The binder, a nanobody, covers a mostly helical surface of a bacterial chemotaxis protein, possibly one domain of a larger chain. The surface combines hydrophobic side chains with several charged ones and extends into a loop at the end of the chain.

Target sequence: MSKDSKTLLVGIFDQLRVLRATVAELESVAEIEVDALRGRQTVDVDDSIHLSFMKLQDQIGEMEETLATIAEATGEIPKL

Starting nanobody: QVQLQESGGGLVAAGGSLRLSCAASGNISYLALMGWYRQAPGKERELVASIFRSGKAKYADSVKGRFTISRDNAKNTVYLAMASLKPEDTAVYYCAALENLAARLGKRDRDDYEYWGQGTQVTVSS

Modelled complex:
């Protein structure tokens, strides 16, 4: 292992974590804007948007899990 | 802050079964990894099983095939179903949780974001 390798892993983890948190914030804002469309079939739109944000967050989380598995295999982190 | 509360421990005969539960509460937004550790008297704490938020699980060789870890992300709860229990499984079982997988690298986050429960005793009589 080199210092560069550990630094890159830390950086990627940090970026993924921040991205996941930012997506959660965007969902909160988007739900407020969908509520402003109230008075029609906003429930279906709300459910679709929520499911899409959940999927996006899950995909980012799986990237973090994959990165952790790679880091474990290279010896950069201890067994998970 | 995050609190972990274990339940389900007790005394059981060899060959029996137990199911441990651990609920996380407090100011939690995301638990990337949850798991179970155990410590027998005079021994070091060891990993028993861990599970990612995705449901991917890992097991210590000593429990593989007998124990099953699962989690309910909506309740921030992790479970350990223990079957075919042996006297060697006697230990205090601790729940653990991790919010940020980068913590295993020892930085990026402010510190140890591993949370631990108080432990629940499991005693397997012969």
């Amino acid at each position: 292992m080199s210092k560069d390798s550990k630094t890159l892993l830390v950086g990627i983890f940090d970026q993924l974590r921040v991205l996941r948190a930012t997506v959660a914030e965007l969902e909160s804002v988007a739900e407020i804007e969908v509520d402003a469309l109230r008075g029609r079939q906003t429930v279906d739109v709300d459910d679709s948007i929520h499911l899409s944000f959940m999927k996006l967050q899950d995909q980012i989380g799986e990237m973090e899990e994959t990165l952790a598995t790679i880091a474990e295999a290279t010896g950069e982190i201890p067994k998970l | 802050q995050v609190q972990l509360q274990e339940s389900g421990g007790g005394l059981v005969a060899a060959g029996g079964s137990l199911r441990l539960s651990c609920a996380a509460s407090g100011n939690i937004s995301y638990l990337a990894l949850m798991g179970w550790y155990r410590q027998a008297p005079g021994k070091e704490r060891e990993l028993v099983a861990s599970i990612f938020r995705s449901g991917k699980a890992k097991y210590a060789d000593s429990v593989k095939g007998r124990f099953t870890i699962s989690r309910d992300n909506a309740k921030n709860t992790v479970y350990l179903a223990m079957a075919s229990l042996k006297p060697e499984d006697t230990a205090v079982y601790y729940c653990a949780a991790l919010e940020n997988l980068a913590a295993r690298l020892g930085k990026r986050d402010r510190d140890d974001y591993e949370y631990w429960g108080q432990g629940t005793q499991v005693t397997v009589s012969s």

Numbering runs sequentially along each chain and follows no antibody scheme. The structures and binding effects, however plausible, are predictions rather than measurements. Each mutant is compared with the parent sequence, meaning the best design so far.

## Mutant 1: S50G+K107W

The binder's Ser50, in CDR2, grazes target Leu80, while Lys107, in CDR3, has no steady partner. What the pair does, basically, is leave predicted binding about as it was. Neither new residue holds a contact, so even a large ring adds little here.

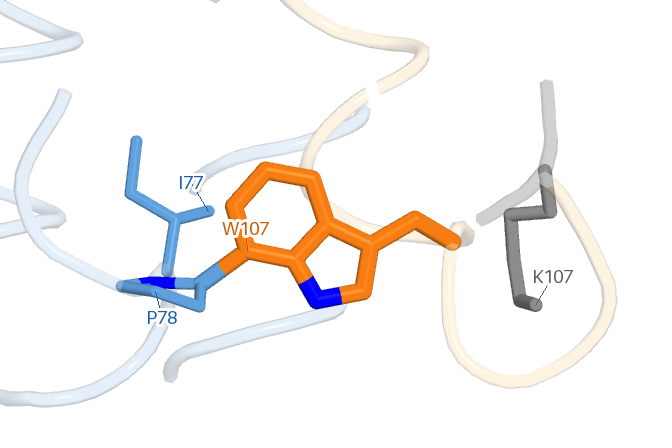
K107W near Ile77 and Pro78, with the old binder overlaid on the new pose (old side chain gray, new orange, target blue). Here and below, any dashes link polar atoms that lie close in one sampled model; some don't hold up in repeat predictions, and the text doesn't count them.

## Mutant 2: L105S

Leu105, in CDR3, sits against target Leu9, Val10, Phe13, Glu76 and Ile77. Judged against the parent sequence, L105S confers diminished predicted binding. No reliable pose emerges. A small polar serine probably cannot cover this largely hydrophobic patch.

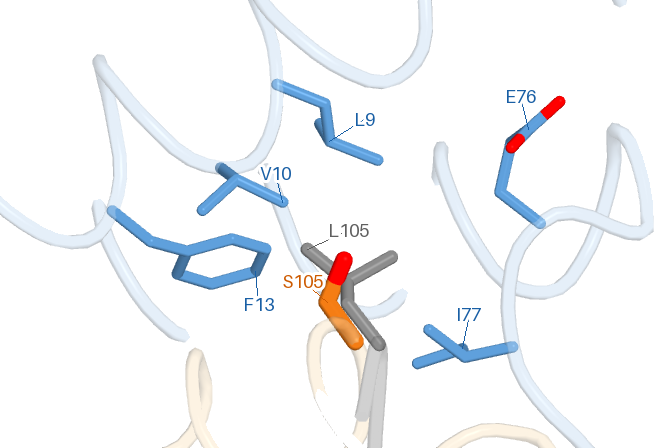
L105S with target Leu9, Val10, Phe13, Glu76 and Ile77.

## Mutant 3: K107S

Lys107, with no lasting contact, now changes alone. The mutation is worth a look, because it hardly moves predicted binding. Serine only brushes target Glu76 and Pro78. Binder Leu33 and Arg104 lose contacts with target Leu80 and Lys79, respectively, at little apparent cost.

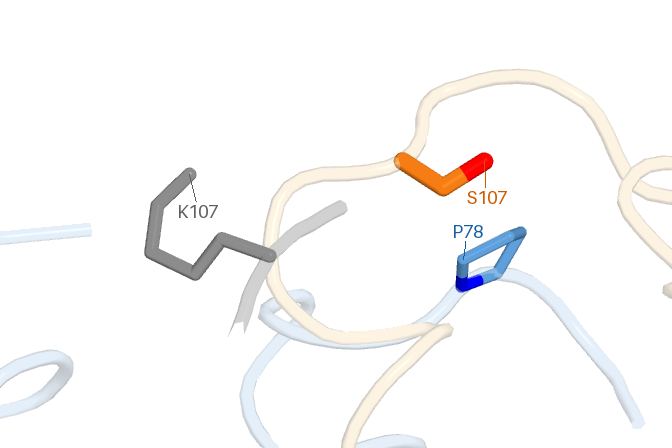
K107S near Pro78, with the old binder overlaid on the new pose.

## Mutant 4: Y30W

Tyr30, in CDR1, rests on target Arg20. Predicted affinity following Y30W increases. Tryptophan keeps Arg20 and also reaches Gln57, so its broader ring likely buries more of these long side chains. This mutant becomes the parent sequence.

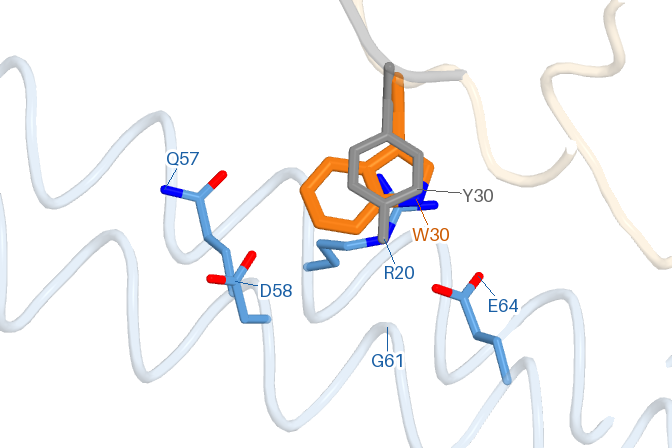
Y30W with target Arg20, Gln57, Asp58, Gly61 and Glu64.

## Mutant 5: R108Y

Arg108, in CDR3, just reaches target Pro78. R108Y leaves modelled binding essentially as it was. Tyrosine meets target Val10, and binder Asn100 and Leu105 gain contacts, but Gly106 loses its backbone hydrogen bond to target Glu76. These shifts may cancel.

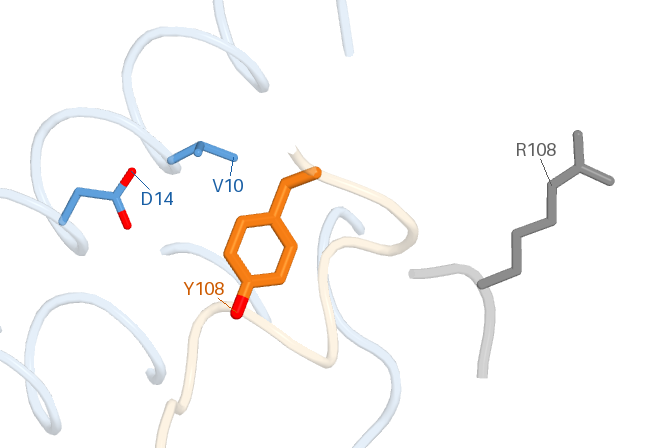
R108Y near Val10 and Asp14, with the old binder overlaid on the new pose.

## Mutant 6: R53S+G106N

Arg53, in CDR2, forms a salt bridge with target Asp58 and a backbone hydrogen bond to Glu65. Gly106, in CDR3, bonds backbone to backbone with target Glu76. Against the parent sequence, the pair confers greatly diminished predicted binding. The pose becomes uncertain. Losing a positive charge beside acids could be responsible, as could losing glycine's backbone freedom.

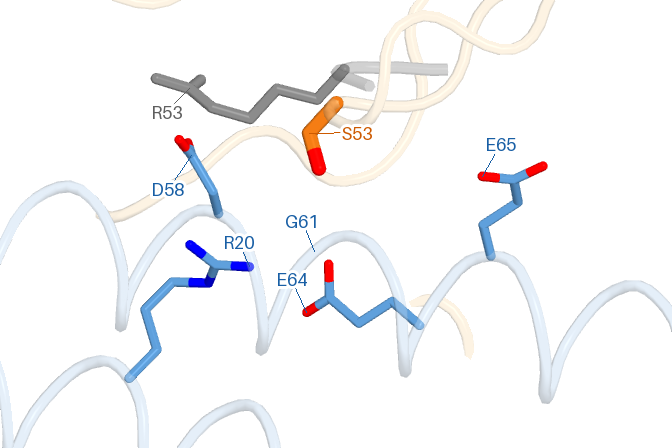
R53S with target Arg20, Asp58, Gly61, Glu64 and Glu65.

## Mutant 7: L101K

Leu101, in CDR3, lies among target Phe13, Glu64, Glu65 and Ala68. L101K deserves a look, because it severely impairs predicted binding. No dependable pose is found. Despite the glutamates, this site probably wants nonpolar surface, and burying a charge is costly.

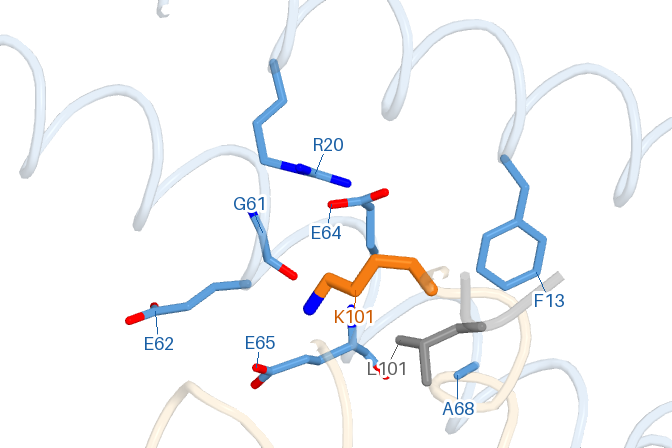
L101K overlaid on the earlier pose, among target residues including Phe13, Glu64, Glu65 and Ala68.

## Mutant 8: L101F+R104L

Leu101 occupies that same site, and Arg104, also in CDR3, leans on target Ile77. Computed affinity following the two mutations increases. Both new residues keep the old partners. Phenylalanine may fill its site better, and leucine may suit Ile77 better, but neither is tested alone. Both carry forward.

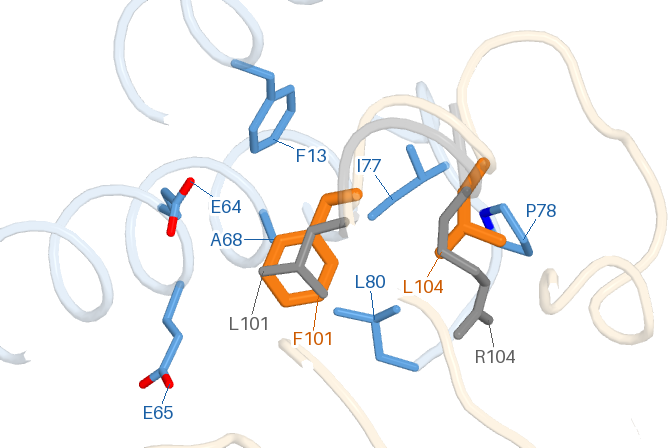
L101F+R104L with target residues including Phe13, Glu64, Glu65, Ala68 and Ile77.

## Mutant 9: L105G

Leu105 now touches target Lys6 as well as Leu9, Val10, Phe13, Glu76 and Ile77. What L105G does is reduce predicted binding. Glycine merely skims Lys6 and Val10, and binder Ala102 loses target Phe13. As with serine, the hydrophobic patch is probably left uncovered.

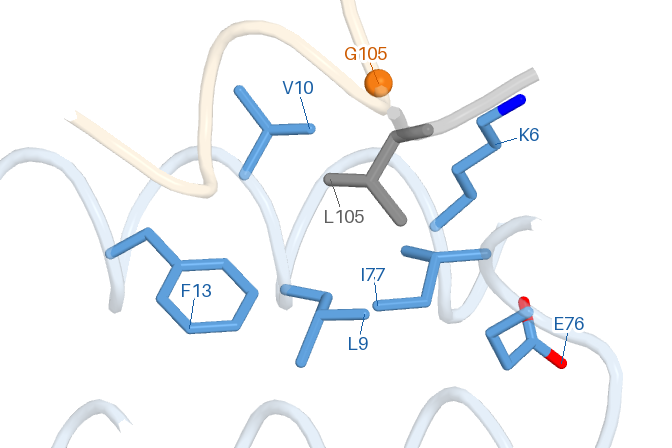
L105G with target Lys6, Leu9, Val10, Phe13, Glu76 and Ile77.

## Mutant 10: F52L

Phe52, in CDR2, spans target Glu65 and Leu80. Judged against the parent sequence, F52L confers weaker predicted binding. Leucine keeps only Glu65. Binder Phe101 picks up Leu80 while Leu33 loses it, which apparently does not make up for the missing ring.

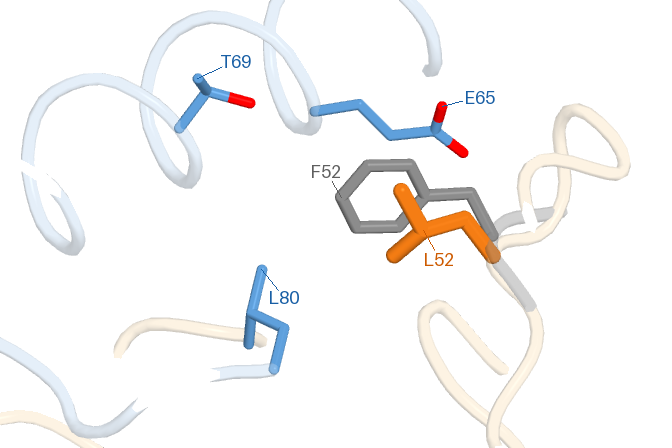
F52L with target Glu65, Thr69 and Leu80.

## Mutant 11: F52R+S54K

Phe52 bridges Glu65 and Leu80, while nearby Ser54 hydrogen-bonds to target Glu65 through both backbone and side chain. The pair merits a look, because it sharply impairs modelled binding.

Arg52 keeps both partners and forms a salt bridge with Glu65, and Lys54 pairs with target Asp58 and Glu62. However, the hydrogen bonds from binder positions 53 and 54 to Glu65 disappear, as does the salt bridge from binder Lys58 to target Glu72. Exposed charge pairs may be poor substitutes for that arrangement.

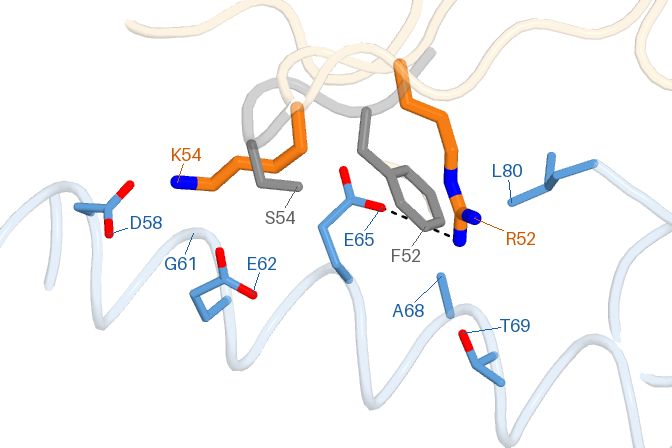
F52R+S54K with target residues including Asp58, Glu62, Glu65 and Leu80.

## Mutant 12: R110F

Arg110, in CDR3, has no stable target contact. Predicted affinity following R110F is roughly maintained. Phenylalanine finds no partner either, so it probably buries no useful surface.

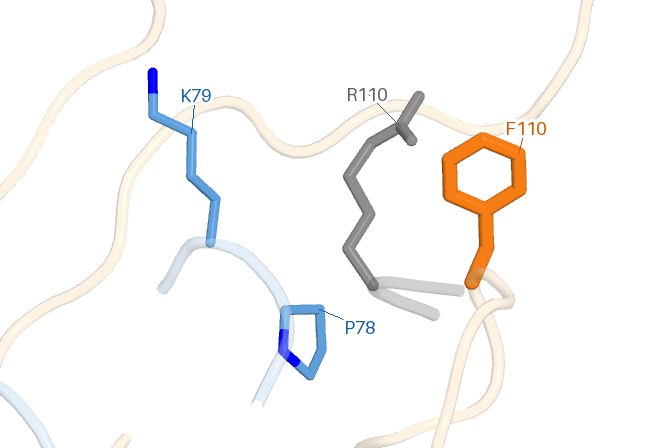
R110F near target Pro78 and Lys79.

## Mutant 13: L105V+R110G

Leu105 covers the patch around target Phe13, and Arg110 remains unengaged. What these mutations do is boost predicted binding. Valine keeps every partner except Glu76, and Gly110 grazes target Pro78. Binder Asn100 gains a hydrogen bond to Asp14, Ala102 meets Val10 and Lys58 meets Leu80, while Leu33 loses Leu80 and Phe101 loses Glu65.

A compact hydrophobe or a more flexible loop may help CDR3 settle, but the effects are not separated. Both mutations enter the parent sequence.

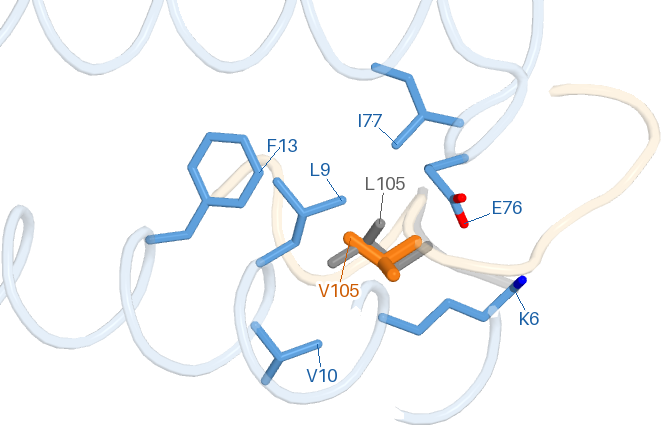
L105V with target Lys6, Leu9, Val10, Phe13, Glu76 and Ile77.

## Mutant 14: E114D

Glu114, in CDR3, makes no persistent target contact. Against the parent sequence, E114D confers no clear change in predicted binding. Aspartate keeps the charge and likewise stays off the interface.

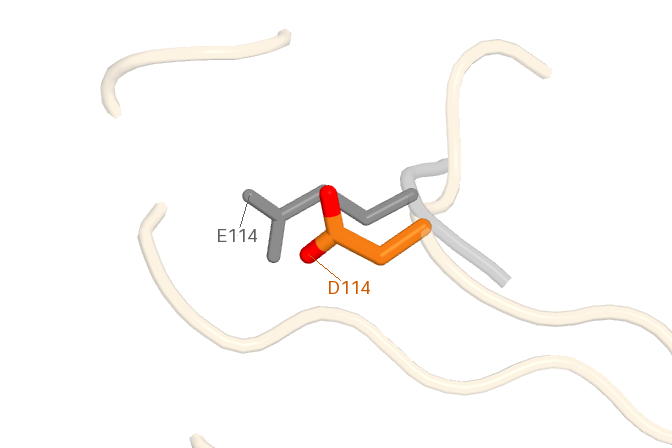
E114D, with no target residue close enough to draw.

## Mutant 15: S50H+D109E

Ser50 lightly touches target Leu80, and Asp109, in CDR3, lightly touches Pro78. The pair is worth examining, because it impairs computed binding. Histidine presses on Leu80, glutamate still only brushes Pro78, and binder Val105 loses target Leu9. That loss also occurs in neutral mutants, so the contacts give no clear explanation.

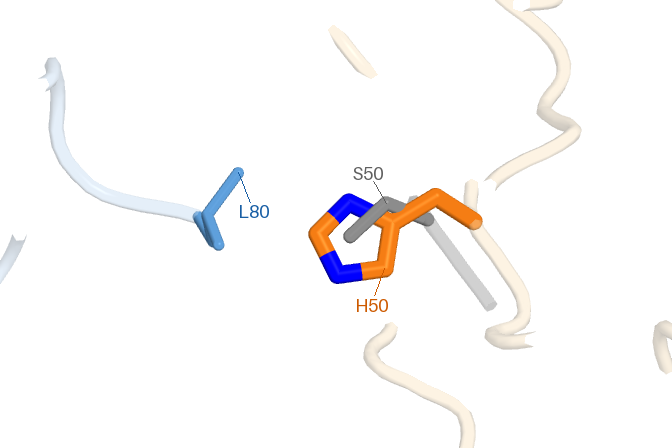
S50H with target Leu80.

## Mutant 16: A102F+K107A

Ala102, in CDR3, contacts target Val10, while Lys107 skims Glu76 and Pro78. Expected affinity following the pair is about maintained. Phe102 covers Val10, Phe13 and Asp14, and Ala107 settles on Pro78. Binder Phe101 regains Glu65, but Asn100 loses its hydrogen bond and Val105 loses Leu9, perhaps offsetting the gains.

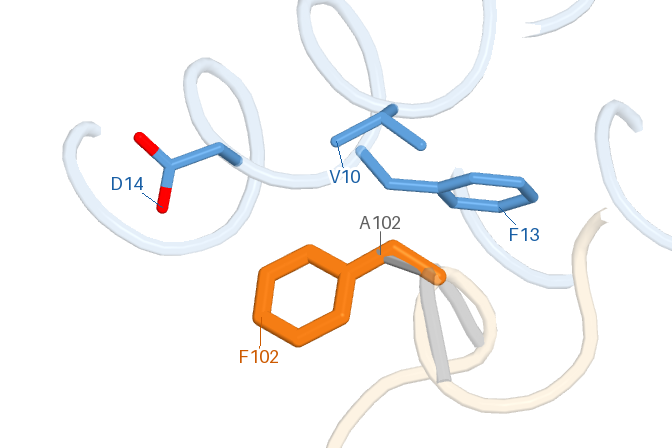
A102F with target Val10, Phe13 and Asp14.

## Mutant 17: K107A+E114D

Lys107 again starts at the edge of target Glu76 and Pro78, and Glu114 has no partner. The pair basically leaves predicted binding as it was. Ala107 rests on Pro78, and Asp114 stays free. The same shifts at Asn100, Phe101 and Val105 recur, suggesting that they follow the shared K107A.

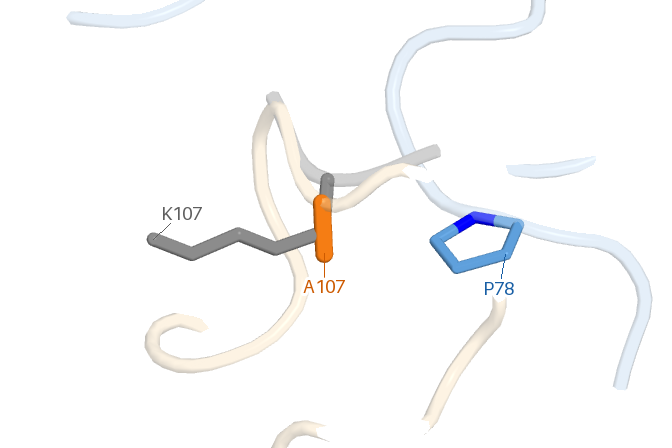
K107A with target Pro78.

## Mutant 18: R53D+V105L

Arg53 hydrogen-bonds to target Glu65 through its backbone, and Val105 covers Lys6, Leu9, Val10, Phe13 and Ile77. Judged against the parent sequence, the pair confers diminished predicted binding. Asp53 forms a salt bridge with target Arg20 but sits near Glu64, a like charge. Leu105 regains Glu76, yet binder Ser54 and Gly106 lose backbone hydrogen bonds. Repulsion is a plausible cause, though the return to leucine may contribute.

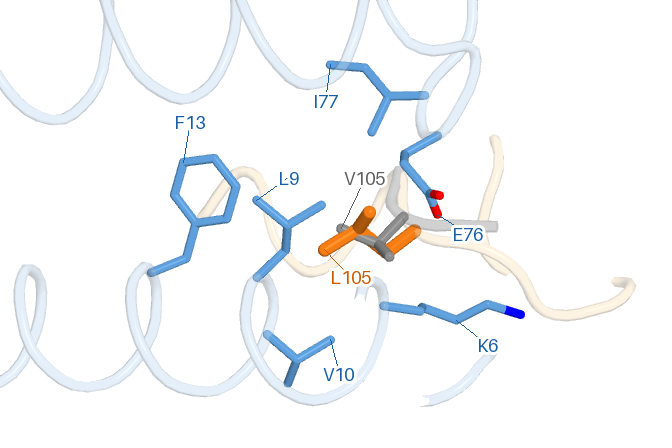
V105L with target Lys6, Leu9, Val10, Phe13, Glu76 and Ile77.

## The resulting design

The best design is mutant 13, which carries Y30W+L101F+R104L+L105V+R110G. It is predicted to bind far better than the starting nanobody, with a confidently modelled interface.

Final sequence: QVQLQESGGGLVAAGGSLRLSCAASGNISWLALMGWYRQAPGKERELVASIFRSGKAKYADSVKGRFTISRDNAKNTVYLAMASLKPEDTAVYYCAALENFAALVGKRDGDDYEYWGQGTQVTVSS

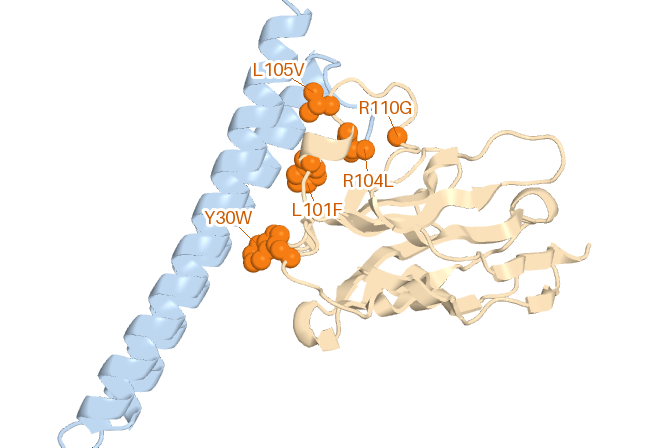
The whole final complex, with the target pale blue, the binder pale orange and the changed side chains as orange spheres.

The predictions favor a hydrophobic CDR3: phenylalanine at 101 against target Phe13 and Ala68, leucine at 104 on Ile77, and valine at 105 over Leu9, Val10 and Phe13. Each of these arrived with a second mutation, so individual credit is uncertain. Broad aromatic rings are favored in the other loops, with Trp30 on target Arg20 and Gln57, and Phe52 between Glu65 and Leu80.

The favored polar framework keeps binder Arg53 and Ser54 bonded to target Glu65, Lys58 paired with Glu72, and Gly106 bonded to Glu76. Positions 107, 108, 110 and 114 appear tolerant. The predictions argue against lysine at 101, serine or glycine at 105, losing the ring at 52, and trading the hydrogen bonds of CDR2 for extra salt bridges.